# A Nanobody on a Family 6 Carbohydrate-Binding Module

The surface covered here is a patch of neighbouring strands and loops with a mixed character: a small greasy area, exposed backbone, and a scatter of positive and negative charges. It belongs to a Family 6 carbohydrate-binding module from Tautonia, and the binder is a nanobody. All structures and outcomes below are computed, not measured: each effect comes from comparing how a structure prediction model rates the interface with and without the change.

Target sequence: MTTPLSVASVLIAAALSGGEPPFRPEPDRNGILELPASRAGLLGDRLRIEGAPSYVVDWTSATDRVQWDFELAEAGRFVVLVEYGAPAGRGGATFEVVAADQRRQAAVHATGGASRFLPQPMKGAIDLPGGPNRLEVRALDAPGGLVMNLRRIRLVPAQE

Starting nanobody: QVQLQESGGGLVEAGGSLRLSCLGSGLTVSNAIMGWFRQAPGKEREFVASIFGSSGSTNYADSVKGRFTISRDNAKNTVYLQMSSLKPEDTAVYYCAGSRPGRRSVWGQGTQVTVSS

This is the structural model for those sequences.
């Protein structure tokens, strides 16, 4: 019988590698996975986190990238929900979700306020492998000078 | 203090190659999403390539796919951009950037790449 690694052993291994353990989102009762803003890489000089629970703000350029590095226990098929806020008069950016070489595009719609977060399902589902994964949200334009305030991505298991 | 320092830029003829380096201090490159961006005079800064933290997965702008390769050496805490088949359109200041989860990005000061015809 093998004994699982102790918490101390995991912490020592992470410290020696100079890294944090991989982000492994835990499915909820319905199998839904969450990629919160607090776990995102923010590649843009103005991008930052605000609020509790956290969300991405100051997303003003189509050159910025919001990306997640994560691991899945097993492969799955998911509808991507993008939960964001966008004030009236600032909508109309086109954004793209990219994962496992699959791309899904949508327009940003007004949500009634920059901090009024509503989920938007991307059309179609994506297939994600087990193990290491990445997901990127990027703007293709920013006509109102704001892409969106991005709270989280949810990966909702898709039915066949 | 978190700092990124680029090196390896210079003047090169079209069709040539350069390797850019980005040395991290106070930031462990394997714990961050690291990327390269570039800005040509009079243009907005654009994404070039990124390498994801623990997975090491890479992502490229369409304009550089097949010509540029991002990589890293975790022991040296360094990210590289190998550029080949360079074109005059690749002339820009190249910036290294890194972001730990949920943190603002850190940027280097940039290194100039000039591709002559």
């Amino acid at each position: 019988m093998t004994t699982p690694l102790s918490v101390a052993s995991v912490l020592i291994a992470a410290a020696l590698s100079g890294g944090e353990p991989p982000f492994r989102p835990e499915p909820d009762r319905n199998g839904i996975l969450e990629l919160p803003a607090s776990r995102a890489g923010l590649l843009g000089d103005r991008l930052r986190i605000e609020g509790a629970p956290s969300y991405v703000v100051d997303w003003t350029s189509a050159t910025d990238r919001v990306q997640w590095d994560f691991e899945l226990a097993e492969a799955g098929r998911f509808v991507v929900l993008v939960e964001y806020g966008a004030p009236a008069g600032r909508g109309g950016a086109t954004f793209e979700v990219v994962a496992a070489d699959q791309r899904r595009q949508a327009a940003v719609h007004a949500t009634g306020g920059a901090s009024r977060f509503l989920p938007q399902p991307m059309k179609g589902a994506i297939d994600l492998p087990g193990g290491p994964n990445r997901l990127e949200v990027r703007a293709l334009d920013a006509p109102g000078g704001l892409v969106m305030n991005l709270r989280r991505i949810r990966l909702v298991p898709a039915q066949e | 203090q978190v700092q990124l320092q680029e090196s390896g830029g210079g003047l090169v003829e079209a069709g040539g190659s350069l390797r850019l380096s980005c040395l991290g201090s106070g930031l462990t490159v394997s714990n961050a999403i690291m990327g390269w961006f570039r800005q040509a005079p009079g243009k907005e800064r654009e994404f070039v390539a990124s390498i994801f933290g623990s997975s090491g997965s890479t992502n490229y702008a369409d304009s550089v796919k097949g010509r540029f390769t991002i990589s890293r050496d975790n022991a040296k805490n360094t990210v590289y951009l190998q550029m080949s088949s360079l074109k005059p359109e690749d002339t820009a200041v190249y910036y290294c950037a890194g972001s730990r989860p949920g943190r603002r990005s850190v940027w280097g000061q940039g290194t100039q790449v000039t591709v002559s015809s």

In the starting model, the nanobody's Ile33 and Phe37 sit on the target's Leu43, while its Phe52 spreads over the target's Gln67, Trp68, Asp69 and Arg134. Charge pairs flank this core: the nanobody's Arg45 with the target's Asp45, and the nanobody's Asp62 with the target's Arg103. CDR3 runs along the target's Ser38 to Gly44. Each mutant below is compared with the template, the best design so far.

## Phe52Tyr/Thr58Arg

Both mutations are in CDR2. Phe52 packs on the target's Gln67, Trp68, Asp69 and Arg134, and Thr58 makes a backbone hydrogen bond to Arg134. Together the changes are predicted to be harmful, so the template stays. The model finds no reliable placement for either new side chain. One likely problem is charge, since Arg58 brings a second positive group close to the target's Arg134.

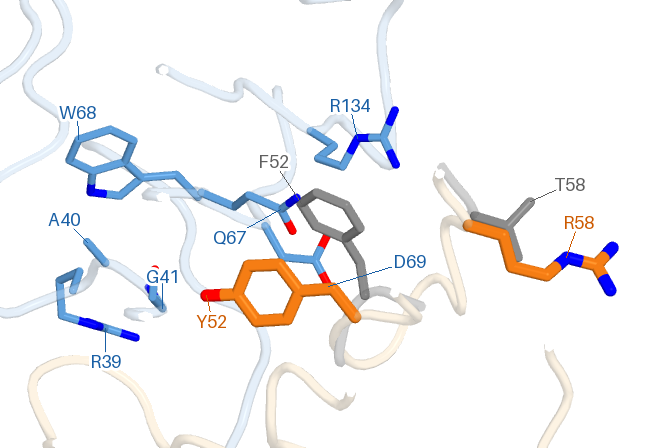
Phe52Tyr/Thr58Arg near the target's Gln67, Trp68, Asp69 and Arg134, with old side chains in gray, new ones in orange and target residues in blue. Only one of the repeated predictions is pictured each time, with dashes for its possible hydrogen bonds; only those that persist from model to model count as bonds in the text.

## Gly102Val/Arg104Lys

In CDR3, Gly102 pairs backbone to backbone with the target's Ser38 and Ala40, while Arg104 packs on the target's Arg48 despite the like charge. This mutant is predicted to be very harmful and is dropped. Neither new residue is placed with confidence. Lysine keeps the positive charge, so valine's added bulk beside the paired backbone may matter more, though the two mutations are not separated.

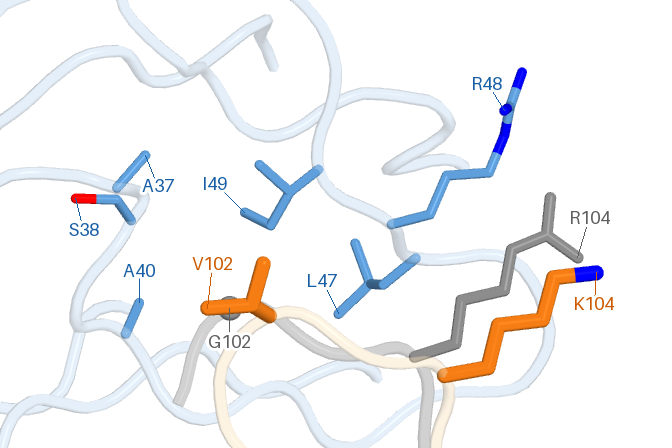
Gly102Val/Arg104Lys beside the target's Ser38, Ala40, Arg48 and Ile49.

## Ser50Gly

Ser50, in CDR2, hydrogen-bonds to the target's Gln67. Replacing it with glycine removes the side chain entirely. On its own, this mutation is predicted to be very harmful, and the template keeps Ser50. The mutant has no dependable pose to inspect, but the lost hydroxyl is a plausible cause, because glycine has no side chain to offer Gln67.

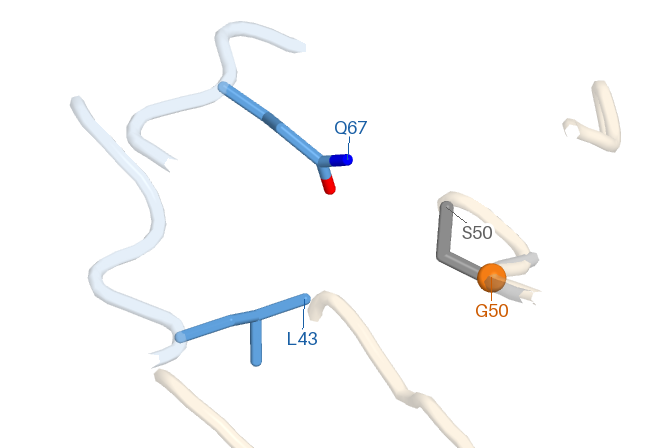
Ser50Gly laid onto the template's pose, near the target's Leu43 and Gln67.

## Asn31Ala/Pro101Tyr

Asn31, in CDR1, packs on the target's Gly19 and hydrogen-bonds to the backbone of Glu20. Pro101, in CDR3, packs on Arg39. Changing both is predicted to be helpful, and both mutations enter the template. Ala31 now rests on Glu20, while Tyr101 reaches across Arg39, Ala40 and Gly41. Tyrosine's larger surface probably accounts for the wider contact, but the pair does not show which mutation brings the gain.

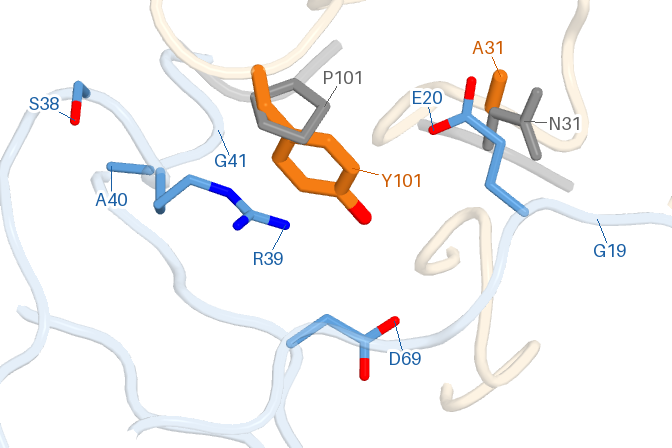
Asn31Ala/Pro101Tyr near the target's Gly19, Glu20, Arg39, Ala40 and Gly41.

## Phe52Asn/Thr58Asp

The same two CDR2 positions change again, this time to polar and acidic residues. Phe52 still covers Gln67, Trp68, Asp69 and Arg134 on the target, and Thr58 still holds Arg134 through its backbone. The pair is predicted to be harmless, with no real change, and is not carried forward. Asn52 trades the broad packing for a hydrogen bond to Asp69, and Asp58 keeps the backbone bond. That new polar contact may offset part of what is lost, including Ser50's bond to Gln67.

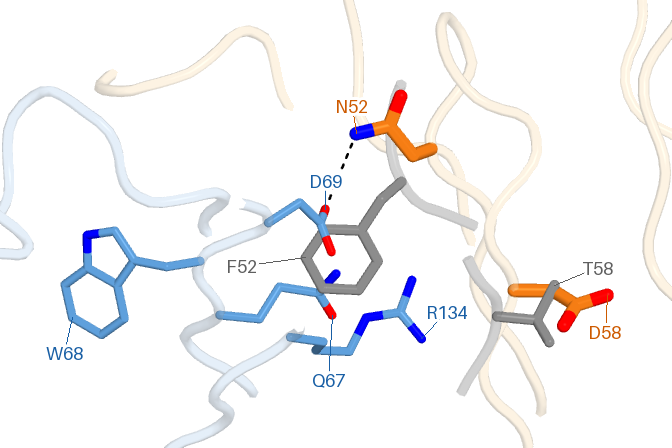
Phe52Asn/Thr58Asp near the target's Gln67, Trp68, Asp69 and Arg134.

## Ser54Arg/Ser105Arg

Two serines become arginines. Ser54, in CDR2, hydrogen-bonds to the target's Asp69; Ser105, in CDR3, uses its side chain to bond to the backbone of Gly44. The mutant is predicted to be very harmful, leaving the template unchanged. Neither arginine settles into a trustworthy position. Both are much larger than serine, so crowding is a reasonable suspicion, but the blame cannot be divided between them.

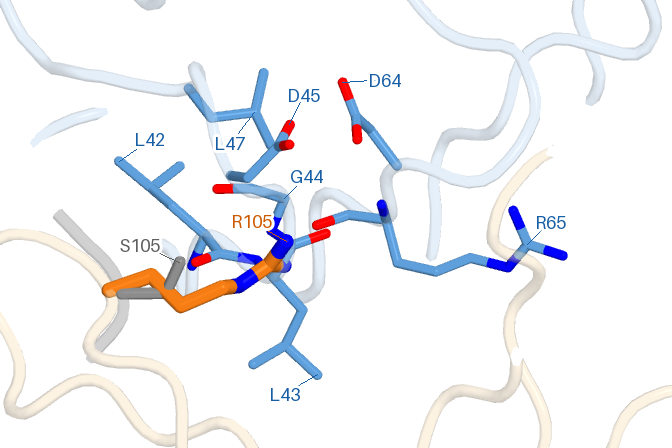
Ser105Arg laid onto the template's pose, near the target's Leu43, Gly44, Asp45 and Arg65.

## Tyr101Thr

Position 101 now carries the tyrosine introduced earlier, which packs on the target's Arg39, Ala40 and Gly41. Threonine is much smaller. The mutation is predicted to be helpful, and Thr101 joins the template. Yet it only grazes the target's Ser38, and Ala31 loses its contact with Glu20. Contacts at the interface therefore don't explain the gain; they show only that the tyrosine's packing is not needed.

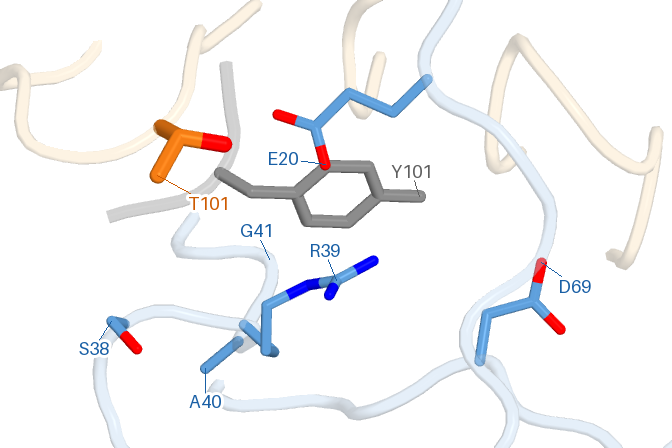
Tyr101Thr near the target's Ser38, Arg39, Ala40 and Gly41.

## Thr101Arg

Thr101 has only its light touch on the target's Ser38. Arginine is long and positively charged, and the target offers both acidic and basic neighbours here. The mutation is predicted to be harmful, so threonine stays. Arg101 does form salt bridges with the target's Glu20 and Asp69, but it also lies against Arg39. Repulsion between those like charges may outweigh the new attractions.

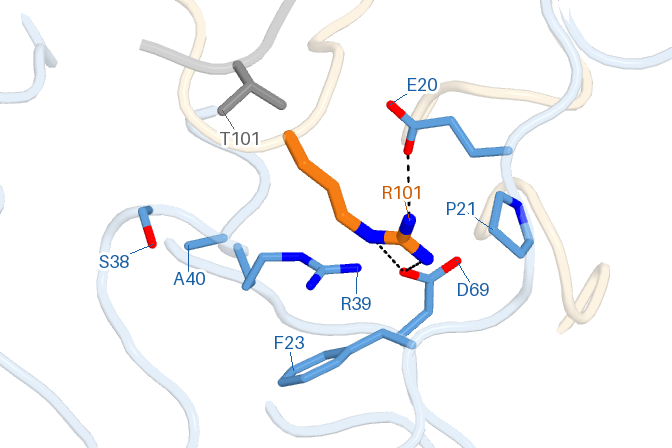
Thr101Arg near the target's Glu20, Ser38, Arg39 and Asp69.

## Ser99Ala/Thr101Gly

Both CDR3 side chains shrink. Ser99 hydrogen-bonds to the backbone of the target's Leu42, and Thr101 still touches little beyond Ser38. The pair is predicted to be helpful, and both mutations are carried forward. Ala99 keeps slight contact with Leu42 and Leu43, Gly101 has no lasting contact, and Gly102 now pairs its backbone with the target's Ile49. Less side-chain bulk may let the loop sit better, although several framework contacts disappear and the two effects remain joined.

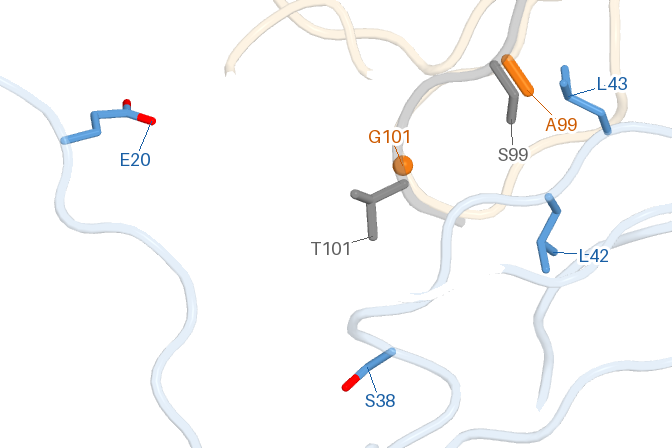
Ser99Ala/Thr101Gly near the target's Ser38, Leu42 and Leu43.

## Ser57Leu/Arg103Tyr

In the current template, Ser57 in CDR2 hydrogen-bonds to the target's Arg134. The nanobody's own Arg103, in CDR3, comes only lightly against Leu47 and Arg48. Replacing both is predicted to be very harmful, and neither mutation is kept. No reliable pose emerges. Leucine cannot replace serine's hydrogen bond, which may contribute, but this mutant cannot tell that loss from the effect of Tyr103.

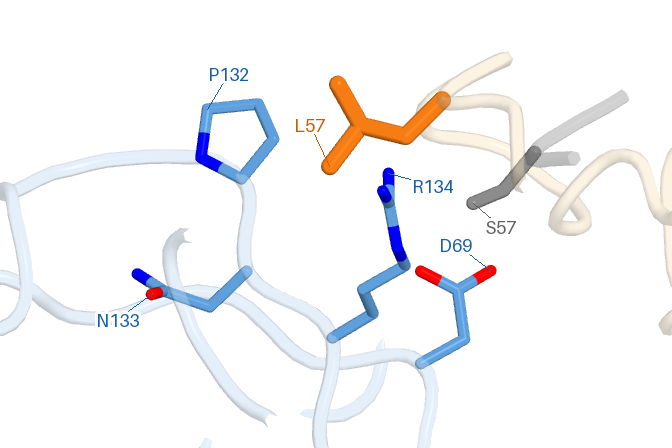
Ser57Leu near the target's Asp69, Pro132, Asn133 and Arg134.

## Asn59Leu/Ser105Gly

Asn59, in CDR2, packs on the target's Arg134 and hydrogen-bonds to Glu136. Ser105 still bonds to the backbone of Gly44. The double mutant is predicted to be very harmful; the template keeps both residues. Its binding pose is not resolved with confidence. Both mutations remove a polar side chain that makes a hydrogen bond, so either loss, or their sum, could be responsible.

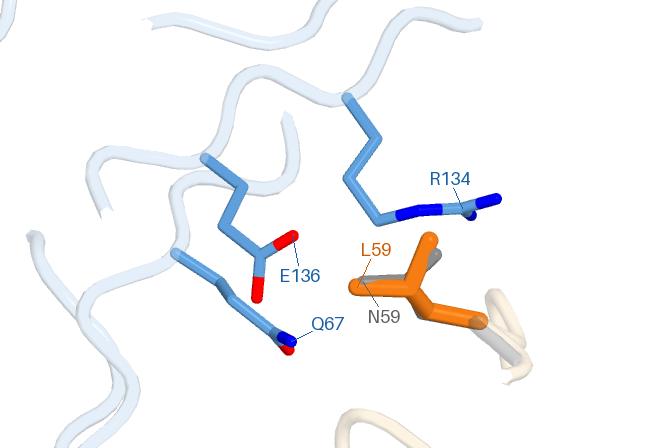
Asn59Leu laid onto the template's pose, near the target's Gln67, Arg134 and Glu136.

## Phe52Asn/Ala99Arg

Phe52 now packs on the target's Gly41, Gln67, Trp68 and Asp69, and Ala99 sits lightly against Leu42 and Leu43. The mutant is predicted to be very harmful and goes no further. Neither new side chain has a dependable position. Asn52 was tolerated earlier, beside Asp58 in a different template, so the large, charged Arg99 next to two leucines is the likelier culprit, though not a proven one.

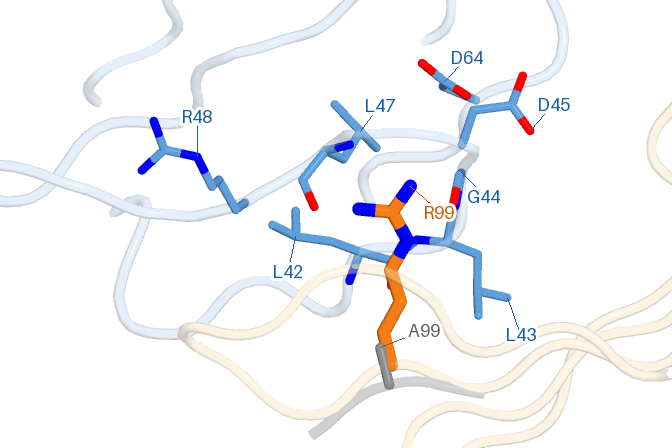
Ala99Arg laid onto the template's pose, near the target's Leu42, Leu43, Asp45 and Arg48.

## Phe52Leu/Ser57Asn

Phe52 keeps its packing on Gly41, Gln67, Trp68 and Asp69, and Ser57 its hydrogen bond to Arg134. Leucine stays hydrophobic without the ring; asparagine stays polar but is bulkier than serine. This pair is predicted to be very harmful, so the template stands. With no trusted pose, the cause is open: leucine's smaller, non-aromatic surface may cover Trp68 less well, or Asn57 may not fit.

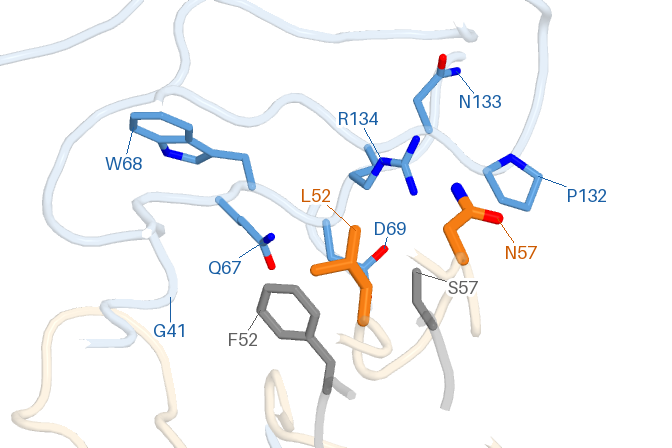
Phe52Leu/Ser57Asn near the target's Gln67, Trp68, Asp69 and Arg134.

## Gly53Ser

Gly53, in CDR2, has no lasting contact with the target in the current template. Serine adds only a small polar side chain. Even so, the mutation alone is predicted to be very harmful, and glycine remains. The contacts don't explain so large an effect. Perhaps this turn has no room for any side chain, however small.

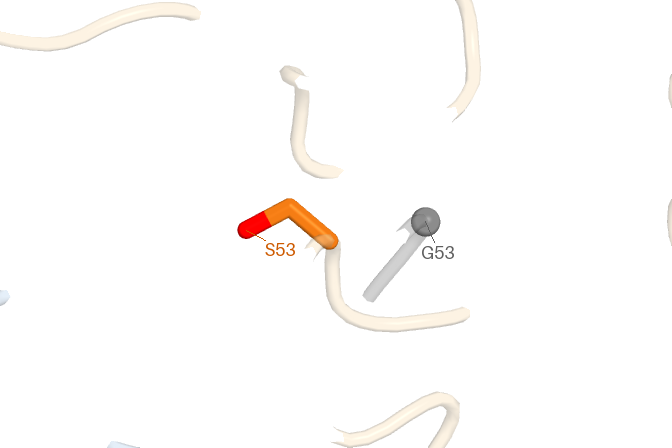
Gly53Ser laid onto the template's pose.

## Thr58Asp/Ala99Gly

Thr58 holds the target's Arg134 through its backbone, and Ala99 lies lightly on Leu42 and Leu43. The mutant is predicted to be harmless, essentially level with the template, and is not adopted. Asp58 keeps the backbone bond, and Gly99 keeps the same light contacts. That is unsurprising where the side chains contribute little: Ile33 and Phe52 gain some packing, while Trp107 loses its hydrogen bond to the backbone of Gly44.

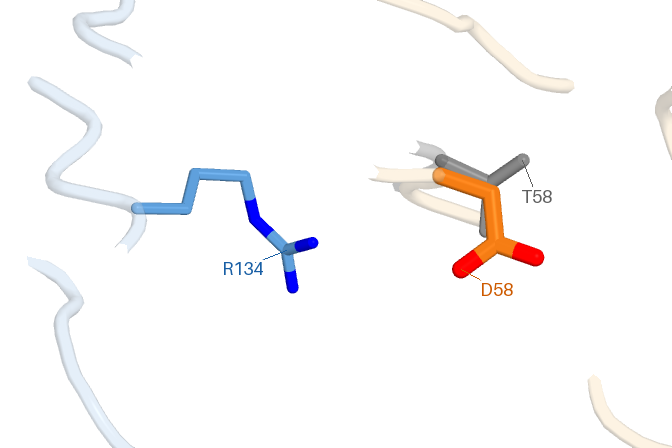
Thr58Asp near the target's Arg134.

## Gly102Val/Ser105Thr

Gly102 pairs its backbone with the target's Ile49, and Ser105 bonds to the backbone of Gly44. Together these mutations are predicted to be very harmful, and the template is unchanged. Neither residue is modelled with confidence. Threonine retains a hydroxyl, so added bulk, at either position, is a better guess than lost polarity.

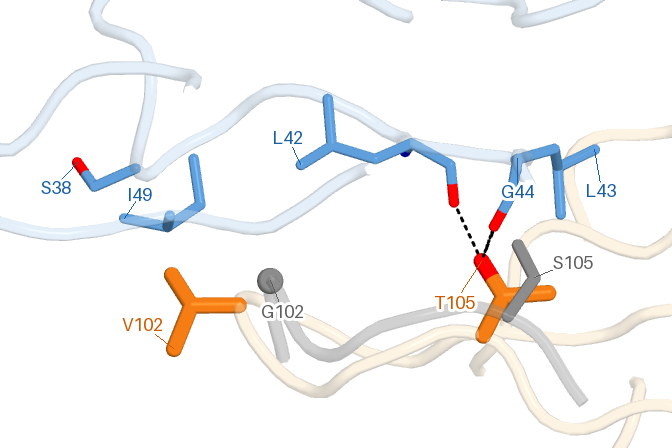
Gly102Val/Ser105Thr near the target's Ser38, Leu43, Gly44 and Ile49.

## Ile33Ser/Arg103His

Ile33, in CDR1, packs on the target's Gly41 and Leu43; the nanobody's Arg103 barely meets Leu47 and Arg48. The mutant is predicted to be very harmful and is set aside. The pose is uncertain. Serine is smaller and polar, a poor substitute for isoleucine against Leu43, but His103 may share the blame.

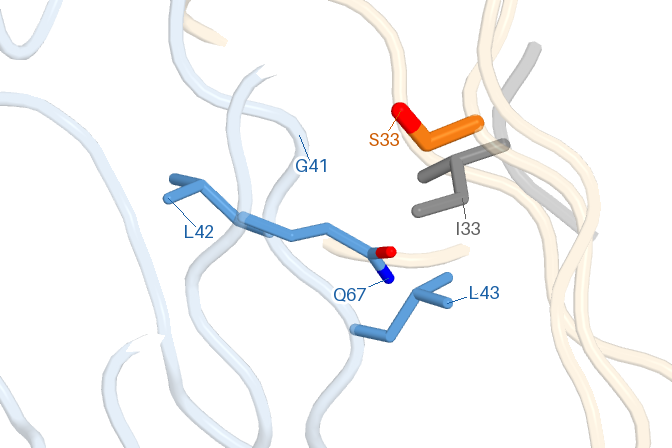
Ile33Ser near the target's Gly41, Leu42, Leu43 and Gln67.

## Arg103Phe

Here the nanobody's Arg103 changes alone, from a long, charged side chain with only slight contacts to an aromatic ring. The mutation is predicted to be very harmful, so arginine stays. No confident pose is available, and the old contacts are too few to explain the size of the loss. Arg103 may matter more to the loop itself than to the target.

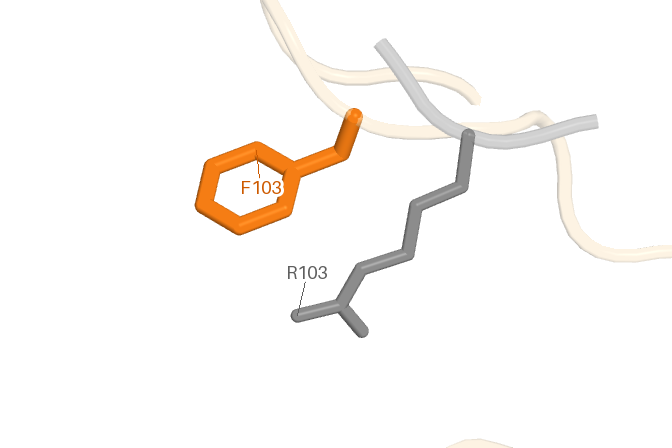
Arg103Phe in the CDR3 loop.

## The final design

The best design carries Asn31Ala, Ser99Ala and Pro101Gly relative to the start, and its interface is predicted to be far better.

Final nanobody: QVQLQESGGGLVEAGGSLRLSCLGSGLTVSAAIMGWFRQAPGKEREFVASIFGSSGSTNYADSVKGRFTISRDNAKNTVYLQMSSLKPEDTAVYYCAGARGGRRSVWGQGTQVTVSS

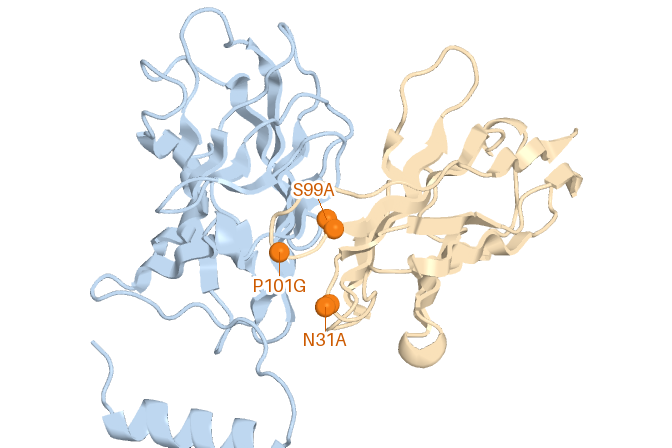
The whole complex, with the target in pale blue, the nanobody in pale orange and the side chains that differ from the start as orange spheres.

## What this target wants from a binder

The predictions favor a hydrophobic centre framed by small polar groups. Ile33 and Phe52 cover Gly41, Leu43 and Trp68 on the target. Phe52 is not strictly required, since asparagine was tolerated once, but no replacement improved on it.

Ser50 has the clearest case among the polar residues: losing its side chain alone was costly. Ser57, Asn59 and Ser105 also look worth keeping for their bonds to Arg134, Glu136 and the backbone of Gly44, though they were only changed alongside other residues. Position 58 accepts threonine or aspartate; arginine there is suspect beside Arg134.

In CDR3, the predictions favor small residues at 99 and glycine at 101, where more contact did not mean a better design. Glycine at 53 is strongly favored, and at 102 probably so. Arg103 should stay, although only aromatic replacements were tried. The main things to avoid are bulk in these tight loops and extra positive charge near the target's arginines.